The target is a phage gp6-like head-tail connector protein.

Target sequence: MLTLADVKLQRRIDEDDTTEDALLQRFIDAAYRHAEAHTQTAIRPRSKTVVIDGFPPVDRAIDLPWYPVQSIDALEFITPSGDSHPLDETALRLDTRDDPHRLYPRWGDRWPATIAEPESVTITATVGYEKTPEDIELALLLLIGHWYENRESVVIGTITAEVPMGVEMLLFDYCRHAVG

Starting binder sequence: MSRREREDEKYLKMLIKFGEEVMEEIVNDLKEILKIKDPEKKEKQLENLIELAKRYRRVFKRKVKRFN

Predicted complex (target, then binder):
């Protein structure tokens, strides 16, 4: 993850000079929000939960609604008798080869039966990149550098006044393709 | 012009602009480093800039390979 120390080093700000720390942290947060909005992906790691209306048939994949998915932290389902029951991590197989990331039962297993009602399966995952990709990190640094040099106008009116074309170039290969 | 040709042309324009912005950033950083009076701080900042430039070069080379 890009840190306050990383940004201060690049901006030639001494470690012990904390006068602009709050501003720089707001720029870091805004840079991540910008990159996530532009790419339509999670970049900064965080927990996400989705509720779906049951498992796919047999052993077919669940197409996960987030990209990238690091791990499935919890999966709970409502049994036909109405009880909530977990599937542990050893019962699951996360496939990260394509977009979307897909979730399968363990090799040779089938998805369990659920109550015949909506919202019968709840999945909680850690999404984003464990380590920010180099292209994205450089894009964040370019954004922050640009805002820092123009910080009077950013503080006054907006957190995203102007975006360098190089940022778009650096993010290009990380954008999701909304193709059916 | 085909859709692919239009997309490649747009990609090339972005790549050229990326190169311009990187060079401008490096030049501006060098100007600021030249103003540093403390020799140890100046040297540290030069080393940091060299590493940053190497990162940009690596990324640029990878993106140029799209056209090989």
């Amino acid at each position: 993850m890009l840190t306050l120390a990383d940004v201060k080093l690049q901006r030639r700000i001494d470690e012990d000079d904390t006068t602009e720390d709050a501003l720089l942290q707001r720029f870091i947060d805004a840079a991540y929000r910008h990159a996530e909005a532009h790419t339509q992906t999670a970049i900064r790691p965080r927990s996400k939960t989705v509720v779906i209306d049951g498992f796919p048939p047999v052993d077919r994949a669940i197409d996960l609604p987030w990209y990238p998915v690091q791990s499935i932290d919890a999966l709970e389902f409502i049994t036909p008798s109405g009880d909530s029951h977990p599937l542990d991590e050893t019962a699951l197989r996360l496939d990260t080869r394509d977009d979307p990331h897909r979730l399968y039962p363990r090799w040779g297993d089938r998805w369990p039966a659920t109550i015949a009602e909506p919202e019968s399966v709840t999945i909680t995952a850690t999404v984003g990149y464990e380590k920010t990709p180099e292209d994205i990190e450089l894009a964040l640094l370019l954004l922050i550098g640009h805002w820092y040099e123009n910080r009077e106008s950013v503080v006054i009116g907006t957190i995203t006044a102007e975006v360098p074309m190089g940022v778009e170039m650096l993010l290009f290969d990380y954008c999701r393709h909304a193709v059916g | 012009m085909s859709r692919r040709e239009r997309e490649d042309e747009k990609y090339l324009k972005m790549l050229i602009k990326f190169g311009e912005e990187v060079m401008e950033e490096i030049v501006n950083d060098l100007k600021e480093i030249l103003k540093i009076k403390d020799p140890e701080k100046k040297e540290k900042q030069l080393e940091n800039l060299i590493e940053l430039a190497k990162r940009y070069r690596r990324v640029f080379k990878r993106k140029v390979k799209r056209f090989n």

All structures and binding outcomes described here are computed predictions, not measurements.

The first candidate makes the substitutions Y11L and M14L in the binder's first helix. Y11 rests against target M169 and F172, and M14 against target M165, E168 and M169. Predicted binding is essentially unchanged, so the starting sequence remains the working design. L14 keeps the methionine's partners, while the smaller L11 reaches only F172. This largely nonpolar patch seems to tolerate leucine in place of other hydrophobic side chains.

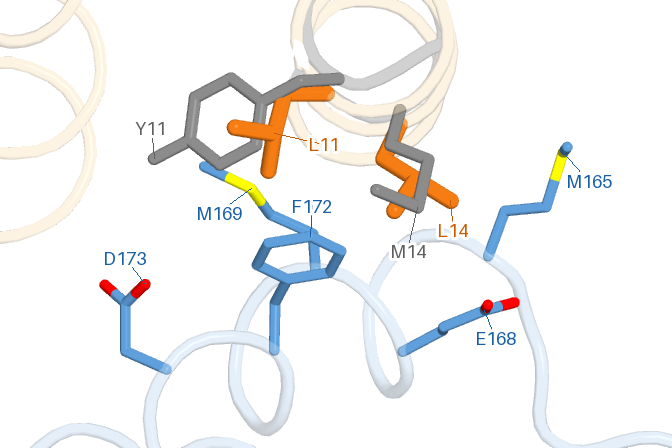
Y11L and M14L beside target M165, E168, M169 and F172, with old side chains in gray, new ones in orange and target residues in blue. Dashes in these pictures mark polar contacts in a single prediction; the text counts only contacts that most of the models share.

Next come E21K and E32F. Binder E21 lies against target P164 and hydrogen-bonds to the backbone of M165 and G166, while E32 touches target R12. This candidate ranks lower and is set aside. F32 still meets R12, but K21 shifts to target L142 and gives up the hydrogen bonds. Lysine cannot accept bonds from backbone NH groups as glutamate can, which may contribute, although both substitutions also make the binder more positive near the target's arginines.

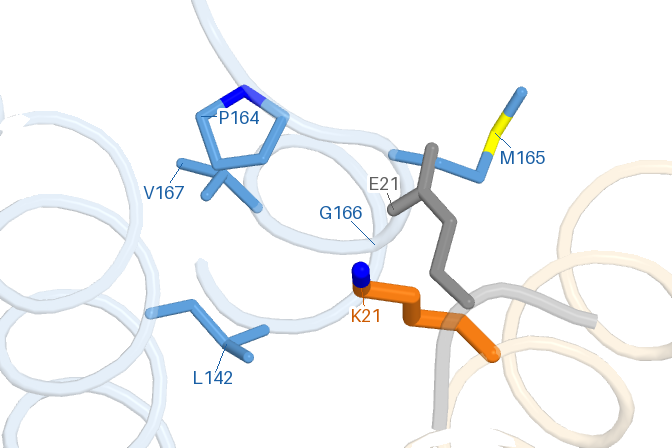
E21K with target L142, P164, M165 and G166.

E32A is then paired with R55Y. E32 contacts target R12, and R55, in the binder's second helix, forms salt bridges with target E134 and E137 while lying along L138. Predicted affinity decreases sharply. A32 hardly reaches R12. Y55 touches E134 and L138 and hydrogen-bonds to the E134 backbone, but it has no positive charge to offer the glutamates. The lost salt bridges are a plausible cause, with the shortening at 32 possibly adding to it.

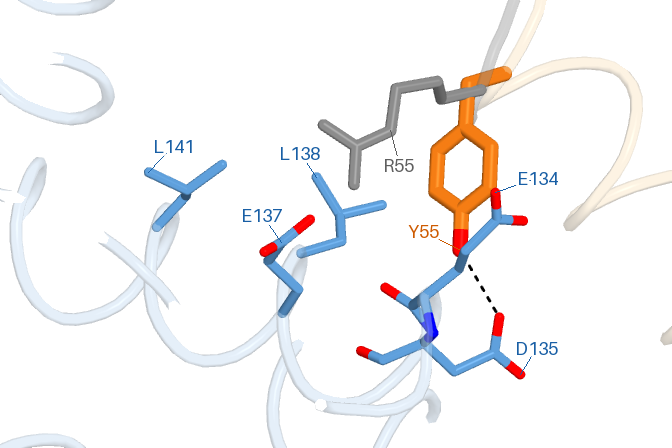
R55Y with target E134, E137 and L138.

Q45E and K63F both alter the second helix. Q45 sits against target R12. K63 pairs with target D135 and D173, touches M169 and hydrogen-bonds to its backbone. The result is a much poorer predicted binder. E45 stays against R12, and F63 settles on target M169 and L170 without any of the lysine's polar bonds. Nonpolar contact probably cannot make up for removing a positive charge from between the aspartates.

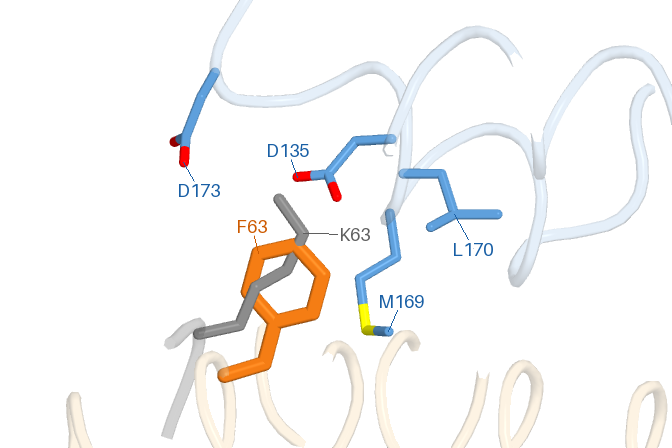
K63F with target D135, M169, L170 and D173.

Another candidate combines L52H with R55F. Binder L52 only grazes target Q10 and L138, whereas R55 bridges to target E134 and E137. It ranks far below the working design. H52 now meets Q10 and F55 lies on E134 and L138, but the salt bridges are gone. As with tyrosine, a ring appears to be a poor exchange for the charge at 55, though the polar histidine could also be costly.

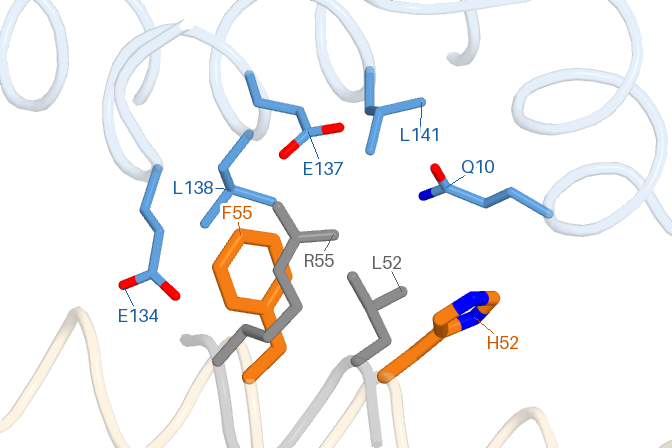
L52H and R55F with target Q10, E134, E137 and L138.

Q45R and L52F enlarge the binder residue next to target R12 and the one that brushes target Q10 and L138. This candidate is expected to be a much weaker binder. R45 adds a salt bridge to target D14 and F52 makes fuller contact with Q10 and L138, so the local contacts do not explain the drop. Elsewhere, binder E21 loses its hold on target P164 and M165, hinting that the added bulk may disturb how the helices sit.

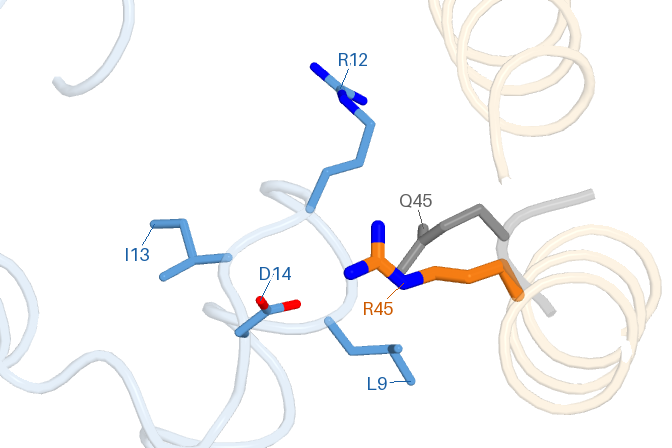
Q45R with target L9, R12 and D14.

D29F and R55A each replace a charged binder residue: D29 pairs with target R11 and R12, and R55 with target E134 and E137. Predicted binding is reduced. F29 merely leans on R12, and A55 retains only target L138. Either loss of charge pairing could be responsible, but every candidate that removes R55 has fallen in rank, suggesting that this acidic patch favors a positive partner.

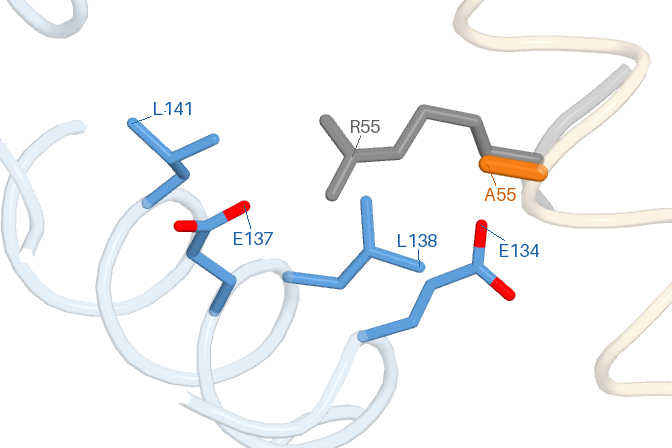
R55A with target E134, E137 and L138.

With M14I and E32Q, the changes fall on the methionine that spans target M165, E168 and M169 and the glutamate beside target R12. The candidate ranks about level with the working design, which stays as it is. I14 touches only M169, perhaps because its branch near the backbone limits its reach, and Q32 still meets R12. Neither the methionine's full spread nor the charge at 32 appears essential.

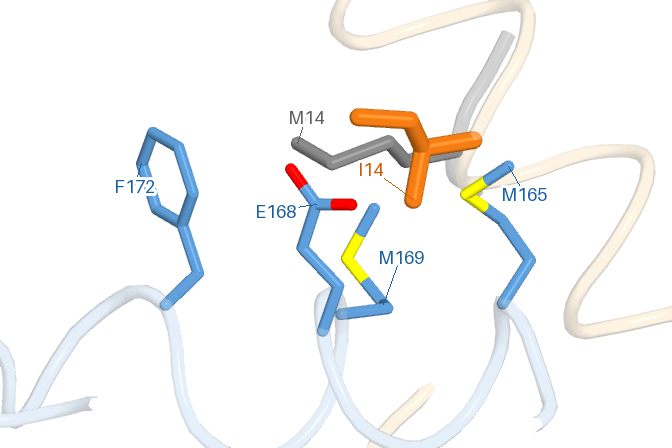
M14I with target M165, E168 and M169.

F18K is tried together with K63F. Binder F18 covers target G166, M169 and L170, and K63 links target D135 and D173. Predicted affinity falls steeply. The complex cannot be modelled reliably, so the new contacts are unknown. A charge on a nonpolar patch and a ring between acidic residues are both likely mismatches. Since K63F also featured in an earlier large drop, the cost of F18K alone is unclear.

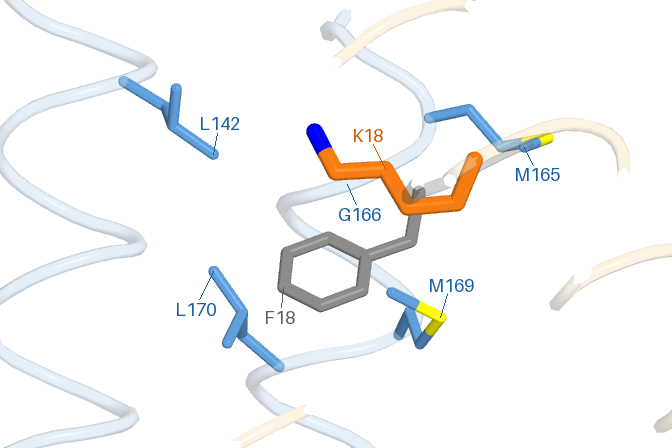
F18K with target G166, M169 and L170.

F18L and Y56V trade aromatic rings for smaller hydrophobic groups. F18 lies over target G166, M169 and L170, and Y56 over target L138 and L142. Predicted binding hardly moves, and the pair is not kept. L18 preserves the phenylalanine's contacts, while V56 only skims L138. Apparently neither ring is indispensable, although a gain at one position could mask a loss at the other.

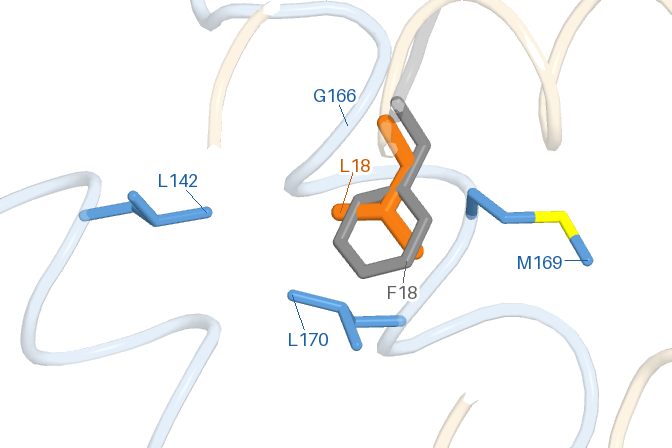
F18L with target G166, M169 and L170.

The following candidate joins K10Y to F18L. Binder K10 has no lasting contact with the target, and F18 occupies the patch at target G166, M169 and L170. This is a better predicted binder, and it becomes the working design, carrying both substitutions forward. Y10 lies against target M165 and E168 and hydrogen-bonds to E168, while L18 again holds the patch. Tyrosine plausibly extends the interface by supplying both a broad surface and a hydrogen-bond donor, though neither substitution is tested alone.

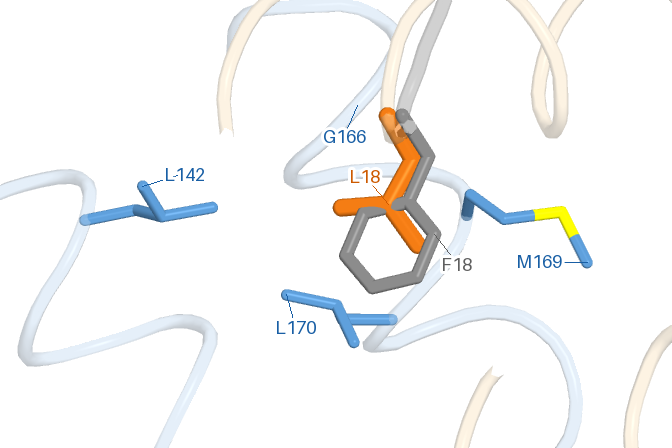
F18L, here made alongside K10Y, with target G166, M169 and L170.

On this background, L52S and Y56L change the leucine that lightly touches target Q10 and L138 and the tyrosine that covers target L138 and L142. Predicted binding is greatly reduced. S52 has no persistent target contact, L56 keeps only L138, and binder R55 loses its salt bridge to target E134. Because valine at 56 was tolerated earlier, suspicion falls on position 52. Histidine, phenylalanine and serine there all accompany large drops, so leucine may be the right size and character to support the binder's own helices.

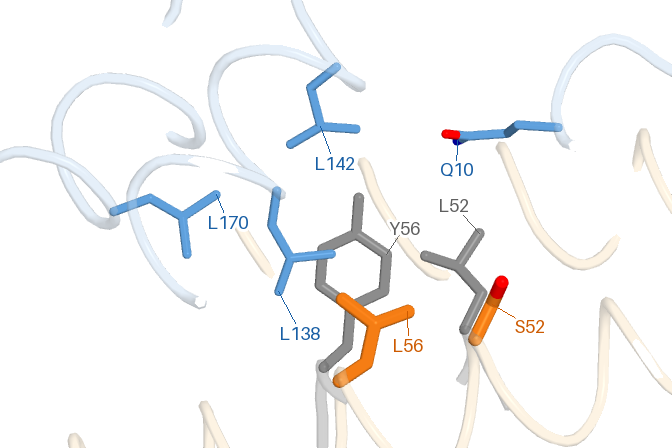
L52S and Y56L with target Q10, L138 and L142.

E21Y and K44Y come next. In the working design, E21 hydrogen-bonds to the backbone of target G166, and K44 just reaches target L9. There is no real change in rank, and neither is adopted. Y21 lies against target L142 and P164, and Y44 against L9, but binder Y10 loses its packing against target M165 and E168. Gains and losses may cancel, and the hydrogen bond from position 21 seems replaceable.

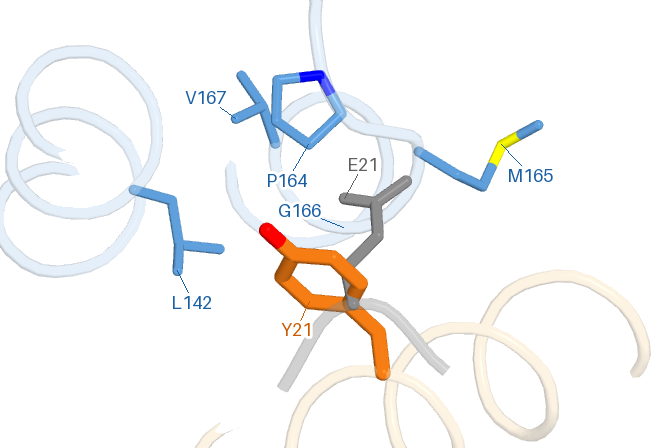
E21Y with target L142, P164 and G166.

K13Q and K44E replace binder lysines, the first resting on target M165 and the second at the fringe of target L9. Predicted affinity stays about the same, as does the working design. Q13 makes only slight contact with M165, and E44 has no regular partner. These positions are probably too peripheral for their charge to matter much.

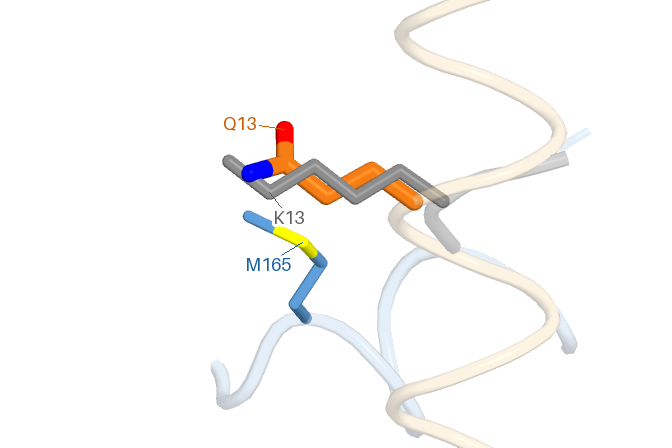
K13Q with target M165.

M14L is then combined with N48Y. Binder M14 now contacts target M165, E168, M169 and F172, and N48 touches target L9. Predicted binding is improved, and both substitutions enter the working design. L14 retains the methionine's partners, while Y48 covers target Q10 as well as L9. The larger ring is a likely contributor, since M14L was part of a neutral pair earlier, but that was a different background and the credit cannot be firmly divided.

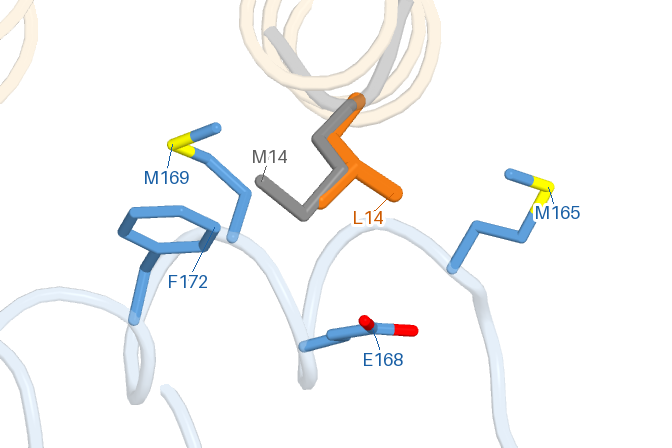
M14L with target M165, E168, M169 and F172.

The best design overall carries K10Y, M14L, F18L and N48Y. It is expected to be a much stronger binder than the starting sequence, and its interface is modelled with confidence.

Final binder sequence: MSRREREDEYYLKLLIKLGEEVMEEIVNDLKEILKIKDPEKKEKQLEYLIELAKRYRRVFKRKVKRFN

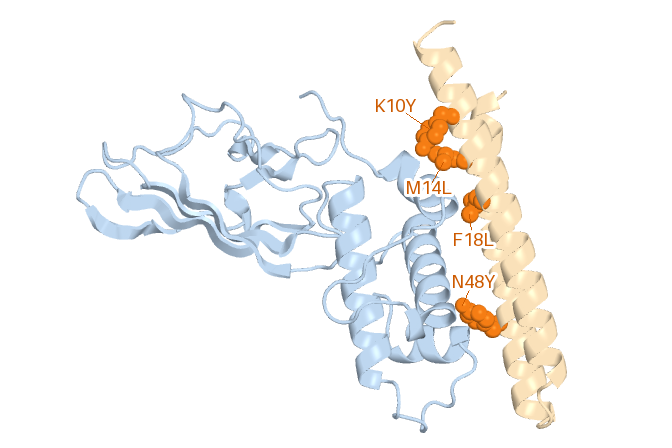
The final complex, with the target in pale blue, the binder in pale orange and the side chains that differ from the start as orange spheres.

For this target, the predictions favor hydrophobic side chains at binder positions 11, 14, 15 and 18, covering the target surface from M165 to F172, with leucine sufficient at 14 and 18. They also favor tyrosines at the edges, at binder 10 against target E168 and at binder 48 against target L9 and Q10.

Around that surface, complementary charges appear to matter. Binder R55 and K63, flanked by R58 and R62, meet the target's acidic E134, E137, D135 and D173, while binder E25 and D29 face target R11 and R12. Binder 21 accepts glutamate or tyrosine near target P164, and 13 and 44 seem permissive. Although every substitution was judged in a pair, the predictions argue against removing the positive charge at 55 or 63, placing lysine at 18 or 21, or replacing L52, however little of the target it touches.